# Redesigning an antibody against an Lrp family regulator

Our target was a predicted transcriptional regulator of the Lrp family, from Eubacteriales: MDKTDIALLQILSKNASVTATELTSKVNLSVPAINKRISKLKATGIIRRATILTDPKQVGKPITAFVLVVLDRVGDADGLTRYVQADPDVLECYAVTGEYDYLLKICAADIEAFEEKLLRLKKSKGVSKSHTLLALQENKFTPSPLPD

We started from this antibody Fv, numbered sequentially along each chain: VH: DVQLQESGPSLVKPSQTLSLTCSVTGDIEKKFYVSWIRKFPGNRLEYMGYVSYSGLTRYNPSLKSRISITRDTSKNQYYLDLNSVTTEDTATYYCANTSKGYWGQGTLVTVSA VL: DIVLTQSPATLSVTPGNSVSLSCRASQSISIILHWYQQKSHESPRLLIKFSNQLMSGIPSRFSGSGSGTDFTLSINSVETEDFGMYFCQQALMSTRTFGGGTKLEIK

Computed backbone of the complex, before any changes:
């Protein structure tokens, strides 16, 4: 991956709808050459997928919470995995270091809906404890890193 | 299209239990919550608590020792019990789904000897 | 406890003029604030959800703004049917709370 590929990723990360024609002046390449580079970035998996970002408030899910989870037994995450896969409003799930085992990002339509999601989590097999942090303000959201 | 209607006594004596029923009719969605709210003389609103479709309850801490909110899913009825009432519990009582904006008409309950 | 303070307590206005009603929260509630109207002998009517989302069927002369602790309900060109009580409600916590209300009355 060269400086031209990095420039393409930087431009596309801000606006994926930019056409190859619009890119020609920015990276000094022909349309066919740009298309070949983008296809290779997709084929190698550097561009993982193209998708959309939604506004949680406008789609009716303005509650955002981060939930830390402790499991009864280290490495037995079957109940948690089933919980996470069953609910599309569980947006992220990470195994983490420290006193907790997992970190979840959960959205909900209102506080009552979130408390139902939390009840189901606490009832999941193998879940020992949870700790909830309600997000009050999103100061920055950049879901994908870029190369230097 | 959902309708809520409160029913119960309009007069309760001090130290007794205030018991109200909320009857819900219409096209009730699967995840329906019922809240109880009261309006005091002087136009102050107080959120009392709710019961969810799974039976989860949350109560206003100021009422926690006196309040019970329950339901009968077979009848689509929701119940408010408020124990040990005083004249300060005189209010108009509403049942509602506050997330959807559905409210009953309200029922005035007077606590008086 | 999240306390909501509404001001002014009473607002007198001539129909056709515009007004702003204030709601201040004792701590940040993000954008999770709703506005209700209640006229005499009626149930509360939900006007605005989540600070600025106008409910279906509510006239466009109503608008809301704010986040964190300071919130405003605005009514452009008040009409005679707008007089009554206005309440804000926080819905960040599962036991919701209401403000003390603002009475909007004819001058």
């Amino acid at each position: 991956m060269d400086k031209t590929d990095i420039a393409l990723l930087q431009i596309l990360s801000k606006n994926a709808s930019v056409t190859a024609t619009e890119l020609t002046s920015k990276v000094n390449l022909s349309v066919p050459a740009i298309n070949k580079r983008i296809s290779k970035l997709k084929a190698t998996g550097i561009i993982r997928r193209a998708t959309i970002l939604t506004d949680p408030k406008q789609v009716g899910k303005p509650i955002t919470a981060f939930v830390l989870v402790v499991l009864d037994r280290v490495g037995d995450a079957d109940g948690l995995t089933r919980y996470v896969q069953a609910d599309p409003d569980v947006l992220e799930c990470y195994a983490v270091t420290g006193e907790y085992d997992y970190l979840l990002k959960i959205c909900a339509a209102d506080i009552e809906a979130f408390e139902e999601k939390l009840l189901r989590l606490k009832k999941s097999k193998g879940v020992s404890k949870s700790h909830t942090l309600l997000a009050l303000q999103e100061n920055k959201f950049t879901p994908s890193p870029l190369p230097d | 299209d959902v309708q809520l209607q409160e029913s119960g006594p309009s007069l309760v004596k001090p130290s007794q239990t205030l018991s109200l029923t909320c009857s819900v009719t219409g096209d009730i969605e699967k995840k329906f919550y019922v809240s109880w709210i009261r309006k005091f003389p002087g136009n102050r609103l107080e959120y009392m608590g709710y019961v969810s479709y799974s039976g989860l309850t949350r109560y206003n801490p100021s009422l926690k020792s006196r309040i019970s909110i329950t339901r009968d899913t077979s009848k689509n009825q929701y119940y408010l019990d408020l124990n040990s009432v005083t004249t300060e519990d005189t209010a108009t009582y509403y049942c509602a789904n506050t997330s959807k904006g559905y409210w009953g008409q309200g029922t005035l309950v007077t606590v008086s000897a | 406890d999240i306390v909501l303070t509404q001001s002014p307590a009473t607002l007198s206005v001539t129909p056709g003029n515009s007004v702003s009603l204030s709601c201040r929260a004792s701590q940040s509630i993000s954008i999770i604030l709703h506005w209700y109207q209640q006229k005499s002998h009626e149930s509360p009517r939900l006007l605005i959800k989540f600070s600025n989302q106008l409910m279906s069927g509510i006239p466009s002369r109503f608008s809301g703004s704010g986040s964190g602790t300071d919130f405003t309900l605005s009514i452009n060109s008040v009409e005679t049917e707008d007089f009554g009580m206005y309440f804000c409600q926080q819905a960040l916590m599962s036991t919701r709370t209401f403000g003390g209300g603002t009475k909007l009355e004819i001058k």

All structures and outcomes here were computed, so they describe predicted interface quality, untested by experiment.

## Candidate 1

We began with VH Tyr33Arg in CDR-H1, which ranked far worse than the starting design. The tyrosine had rested against target Glu112 and Glu116 and hydrogen-bonded to the backbone of target Ala113. You might expect arginine to suit such acidic neighbours, yet the antibody could no longer be placed reliably, leaving no new contacts to explain the result. The start remained our working design.

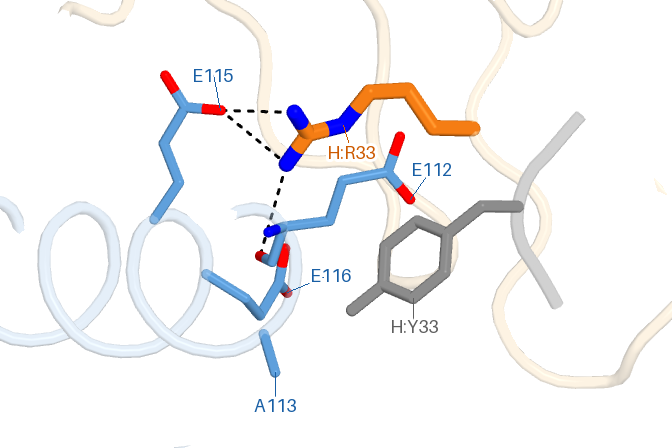
VH Tyr33Arg, with the old side chain gray, the new one orange, and target Glu112, Ala113, Glu115 and Glu116 blue. Only one of the repeated predictions is pictured each time, with dashes for its possible hydrogen bonds; the text goes by what most predictions agree on, which may be fewer bonds.

## Candidate 2

Next came VH Lys100Pro in CDR-H3, VL Ile32Phe in CDR-L1, and VL Phe50Tyr and Ser51Ala in CDR-L2. Together they gave a predicted gain and were carried forward.

Where VL Ile32 had touched target Ile63, the broader phenylalanine also covered target Pro62. VL Tyr50 stayed against that proline and added hydrogen bonds, from its hydroxyl to the backbone of target Ala109 and from its own backbone to target Lys57. The other replaced positions made no lasting contact before or after. Meanwhile, VH Ser99 lost its hydrogen bond to target Asp110, as did VL Gln53 to the backbone of target Lys57. Better hydrophobic coverage may have helped, but we could not credit any one replacement.

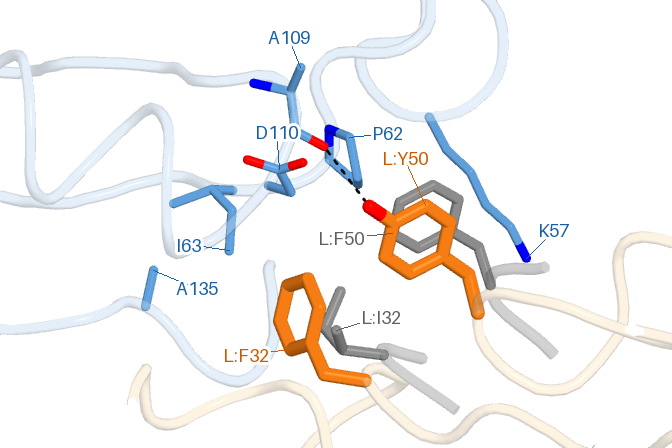
VL Phe50Tyr and Ile32Phe beside target Lys57, Pro62, Ile63 and Ala109.

## Candidate 3

VH Ser52Lys in CDR-H2, paired with VL Leu92Asn in CDR-L3, was predicted to be very harmful. The serine had hydrogen-bonded to target Glu116, and the leucine had nestled against target Leu134 and Leu136. No dependable complex emerged. Perhaps lysine was too long despite its attractive charge, or polar asparagine suited the leucines poorly.

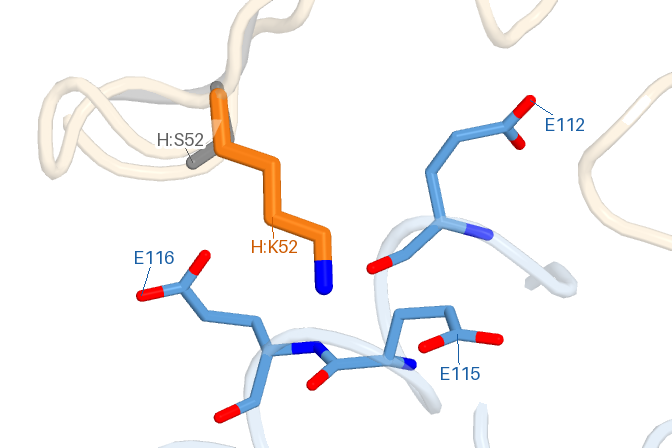
VH Ser52Lys, overlaid on the earlier pose, near target Glu112, Glu115 and Glu116.

## Candidate 4

This candidate combined VH Tyr33Phe in CDR-H1, VH Leu56Thr in CDR-H2, and VL Leu92Phe and Arg96Ser in CDR-L3. It underperformed badly in silico.

In the working design, VH Tyr33 lay against target Glu112, VH Leu56 against target Glu115 and Leu119, and VL Leu92 against the target leucines we just met. VL Arg96 made a salt bridge with target Glu112, which serine cannot do. That was a plausible cost, but with the new placement uncertain, every replacement remained a suspect.

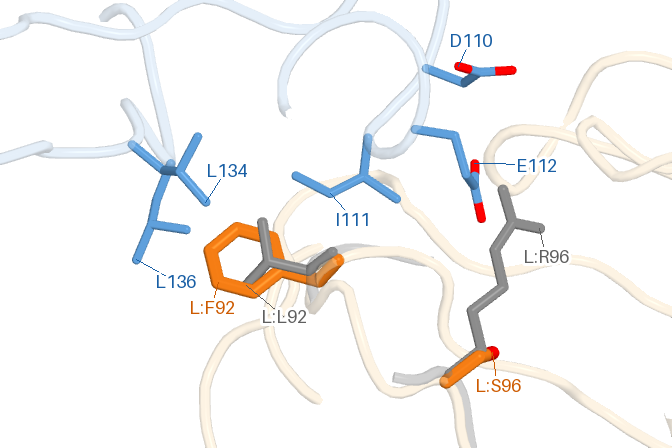
VL Leu92Phe and Arg96Ser, overlaid on the earlier pose, with target Glu112, Leu134 and Leu136.

## Candidate 5

VH Ser52Gly and Ser99Leu, together with VL Phe32Val and Asn52Arg, brought a large predicted loss. They replaced the serine bonded to target Glu116, a CDR-H3 serine that only grazed target Asp110, the ring covering target Pro62 and Ile63, and a CDR-L2 asparagine hydrogen-bonded to target Lys57. Without a trustworthy structure, this candidate could not separate their effects.

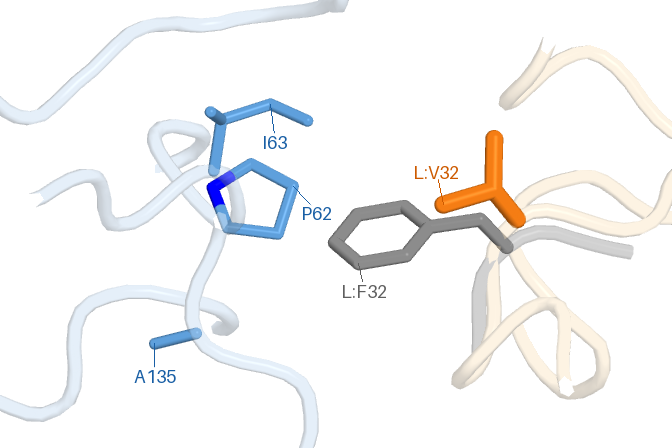
VL Phe32Val, overlaid on the earlier pose, beside target Pro62, Ile63 and Ala135.

## Candidate 6

VL Phe32Tyr, alone in CDR-L1, ranked far worse. It merely added a hydroxyl to the ring lying on target Pro62 and Ile63, yet no convincing arrangement survived. One reading is that this nonpolar patch offered the hydroxyl too little room, or no partner to repay its removal from water.

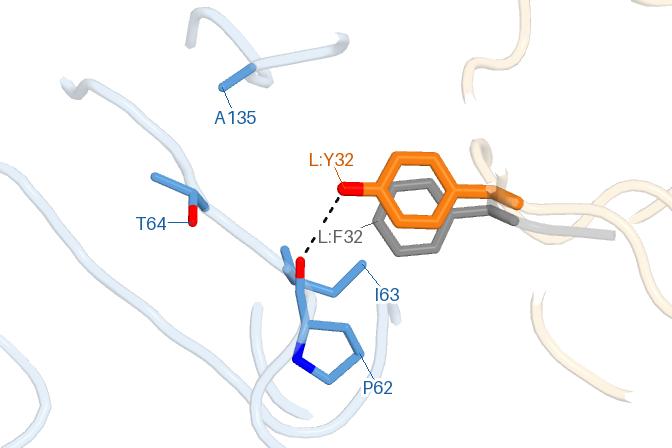
VL Phe32Tyr with target Pro62, Ile63, Thr64 and Ala135.

## Candidate 7

What about VH Ser52Val in CDR-H2? It was predicted to be very harmful. Valine has a branched, nonpolar side chain and cannot offer serine's hydrogen bond to target Glu116. Its own contacts were unresolved, but a need for a small hydroxyl here would also fit the candidates carrying lysine and glycine.

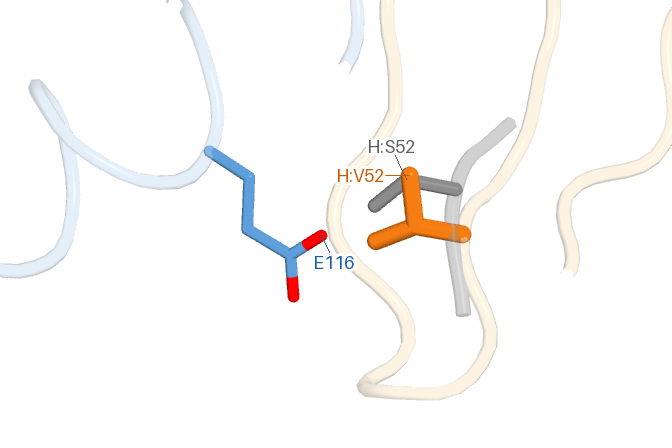
VH Ser52Val next to target Glu116.

## Candidate 8

VH Tyr53Phe and Arg58Tyr in CDR-H2 arrived with VL Ser30Thr and Phe32Leu in CDR-L1, and the set ranked far worse.

VH Tyr53 had leaned on target Glu116, and VH Arg58 had formed a salt bridge with target Glu115. VL Ser30 had touched target Leu136 and hydrogen-bonded to its backbone, while VL Phe32 covered target Pro62 and Ile63. Losing the charge pair or the ring could have mattered, though the modelled complex was too uncertain to say.

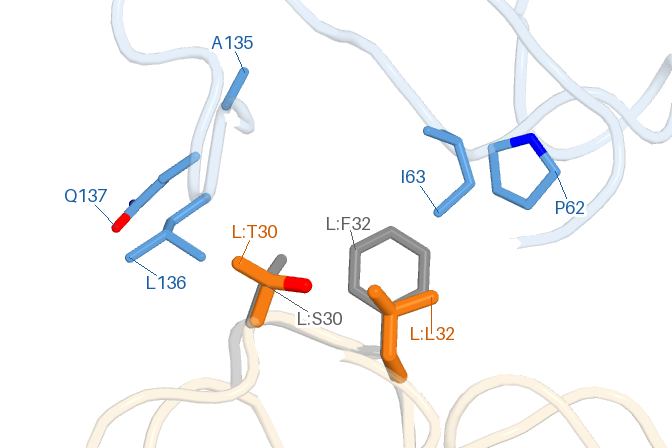
VL Phe32Leu and Ser30Thr, overlaid on the earlier pose, near target Pro62, Ile63 and Leu136.

## Candidate 9

VL Phe32Val now appeared by itself and produced a large predicted loss. The CDR-L1 contact with target Pro62 and Ile63 gave way to a complex with no reliable orientation. Valine is hydrophobic, but was probably too short to span the patch. This replacement alone could therefore have accounted for candidate 5.

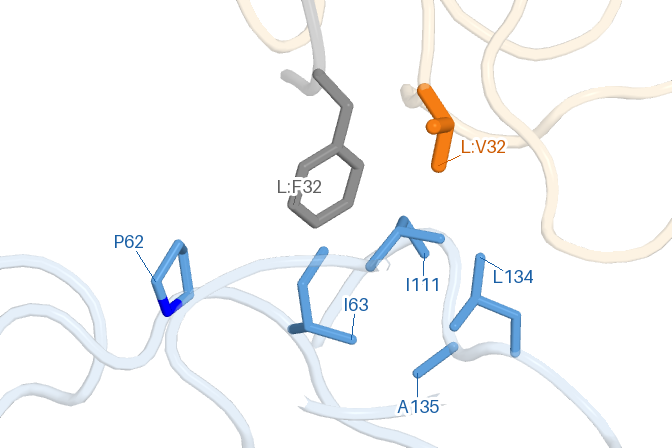
VL Phe32Val among target Pro62, Ile63, Ile111, Leu134 and Ala135.

## Candidate 10

VL Tyr50Phe in CDR-L2 was predicted to be harmless, ranking about level with the working design. The ring still met target Pro62, and its backbone still bonded to target Lys57. Only the hydroxyl's bond to target Ala109 disappeared, suggesting that it contributed little. The working design kept tyrosine.

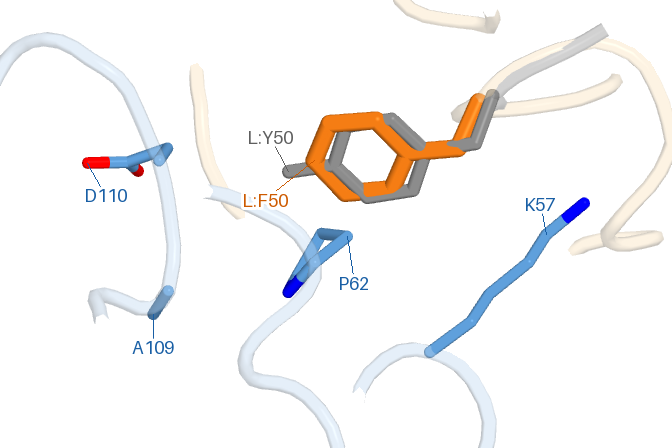
VL Tyr50Phe beside target Lys57, Pro62, Ala109 and Asp110.

## Candidate 11

Here VH Lys31Asp in CDR-H1 accompanied the reversions VH Pro100Lys, VL Phe32Ile and VL Tyr50Phe. The candidate underperformed in silico.

Neither VH position engaged the target steadily, before or after. VL Ile32 still reached target Pro62 and Ile63, while VL Phe50 lacked the bond to target Ala109. Elsewhere, VL Gln53 regained its bond to the backbone of target Lys57, but VH Tyr53 lost its packing with target Glu116, and VH Leu56 with target Leu119. Since VL Tyr50Phe alone had been neutral, the other replacements seemed likelier causes.

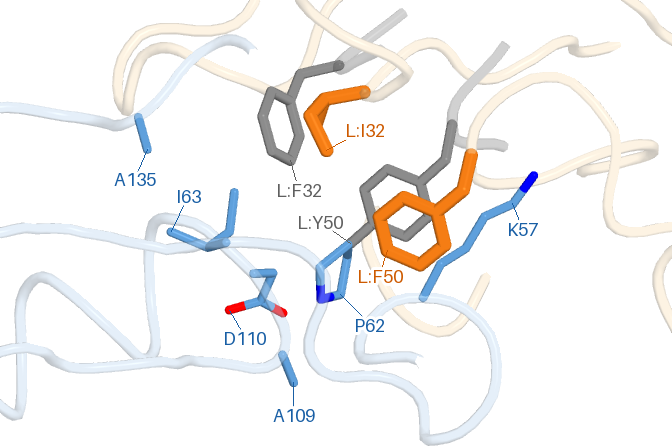
VL Tyr50Phe and Phe32Ile with target Lys57, Pro62, Ile63 and Ala109.

## Candidate 12

VH Tyr33Lys, Leu56Tyr and Ser99Pro, one in each VH binding loop, came with VL Asn52Val and ranked far worse. The old VH residues had met target Glu112, Glu115 and Leu119, and brushed target Asp110. Valine could not reproduce the VL asparagine's hydrogen bond to target Lys57, and proline may have reshaped CDR-H3, but we had no credible complex in which to check either idea.

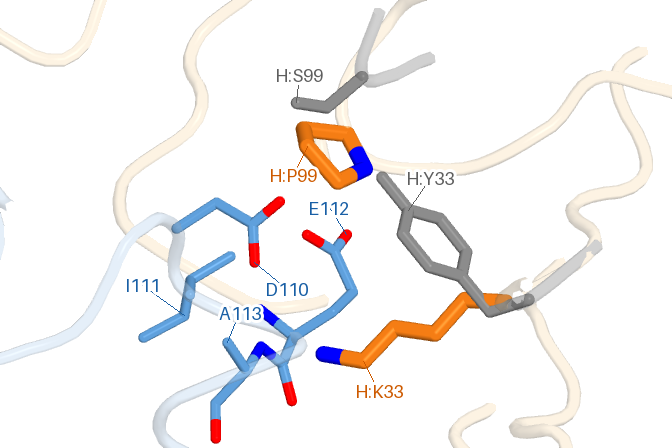
VH Tyr33Lys and Ser99Pro, overlaid on the earlier pose, near target Asp110, Ile111, Glu112 and Ala113.

## Candidate 13

VL Ser28Asn in CDR-L1 was predicted to be helpful and entered the working design. Serine had only skimmed target Leu136, whereas asparagine settled against it. The benefit probably came from extra reach, since even a polar side chain can supply packing surface.

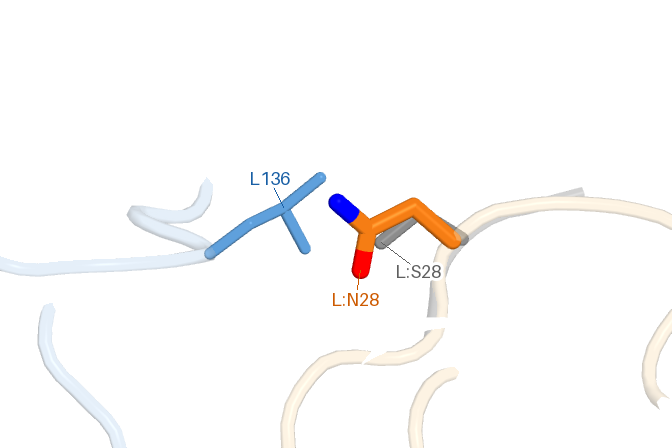
VL Ser28Asn next to target Leu136.

## Candidate 14

VH Tyr33Arg in CDR-H1 returned, now with VL Asn52Asp in CDR-L2. The pair outperformed the working design in silico, and both were kept.

The arginine preserved the packing on target Glu112 and added a salt bridge to target Asp110. The aspartate turned a hydrogen bond with target Lys57 into a salt bridge. Around target Glu115, VH Tyr50 gained a hydrogen bond, VH Arg58 gained packing, and VL Ser94 exchanged packing for a hydrogen bond.

Matching charges offered a plausible explanation. But recall that this same arginine, alone in the starting design, had brought a large predicted loss. Its effect apparently depended on the aspartate, the intervening replacements, or both.

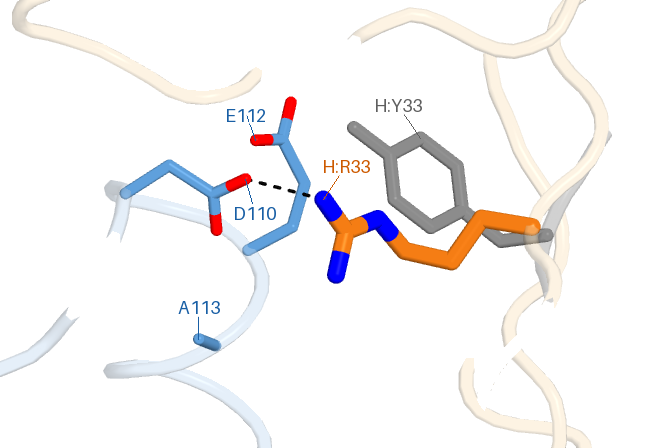
VH Tyr33Arg beside target Asp110, Glu112 and Ala113.

## Candidate 15

VH Tyr50Arg in CDR-H2 ranked worse. Tyrosine had lain against target Glu112 and hydrogen-bonded to target Glu115. Arginine kept that packing and formed salt bridges with both, while VL Ser94 lost its contact with target Ile111. These contacts did not fully explain the result. Perhaps confining another charge, near glutamates already paired with arginines, cost more than it returned.

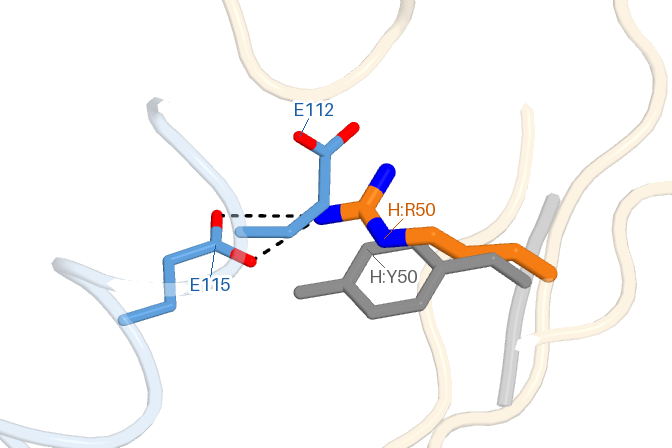
VH Tyr50Arg with target Glu112 and Glu115.

## Candidate 16

VH Ser54Arg in CDR-H2 and VL Ser94Gly in CDR-L3 together were predicted to be very harmful. The VH serine had hydrogen-bonded to target Glu116, and the VL serine had touched target Ile111 and bonded to target Glu115. Arginine may have crowded the site, or glycine loosened its loop, but no well-defined complex remained to tell us.

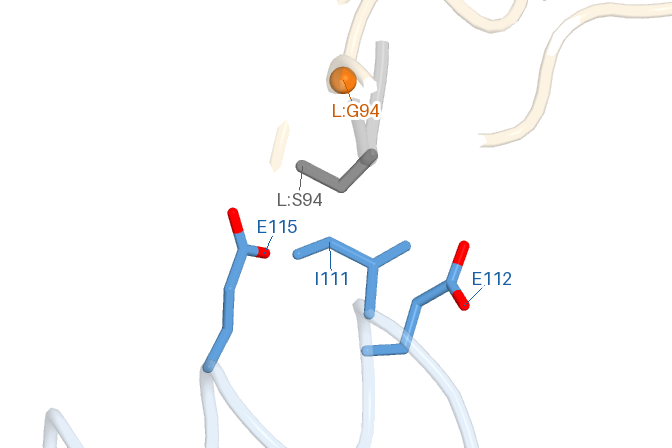
VL Ser94Gly, overlaid on the earlier pose, near target Ile111, Glu112 and Glu115.

## What the predictions favored

Our best design overall was candidate 14: VH: DVQLQESGPSLVKPSQTLSLTCSVTGDIEKKFRVSWIRKFPGNRLEYMGYVSYSGLTRYNPSLKSRISITRDTSKNQYYLDLNSVTTEDTATYYCANTSPGYWGQGTLVTVSA VL: DIVLTQSPATLSVTPGNSVSLSCRASQNISIFLHWYQQKSHESPRLLIKYADQLMSGIPSRFSGSGSGTDFTLSINSVETEDFGMYFCQQALMSTRTFGGGTKLEIK

It carried VH Tyr33Arg and Lys100Pro, with VL Ser28Asn, Ile32Phe, Phe50Tyr, Ser51Ala and Asn52Asp. It ranked far better than the start, with moderate confidence in its predicted interface.

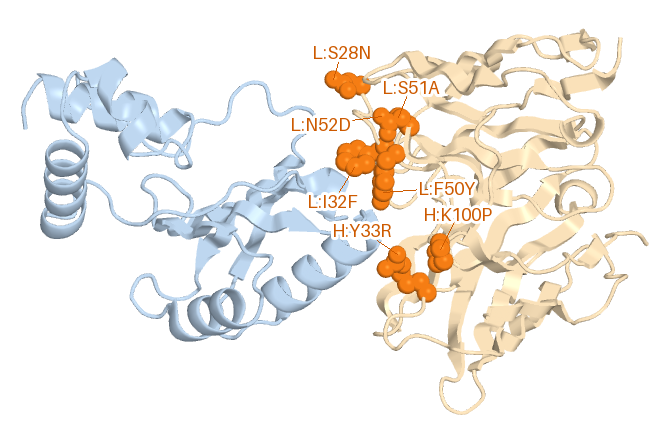
The whole final complex, with the target pale blue, the binder pale orange, and side chains differing from the start as orange spheres.

So what did this target want? Along its acidic stretch from Asp110 to Glu116, the predictions favored arginines at VH 58 and VL 96, tyrosine at VH 50, and small hydroxyls at VH 52, VH 54 and VL 94. Of these, only VH 50 and 52 were tested individually. Arginine at VH 33 was favored in the later design, alongside VL Asp52 facing target Lys57.

On the nonpolar side, they favored VL Phe32 over target Pro62 and Ile63, either phenylalanine or tyrosine at VL 50, and VL Asn28 against target Leu136, where VL Ser30 and Leu92 also stayed in contact.

They argued against valine or tyrosine at VL 32, against giving up VH Ser52, and against adding positive charge simply because a target glutamate lay nearby.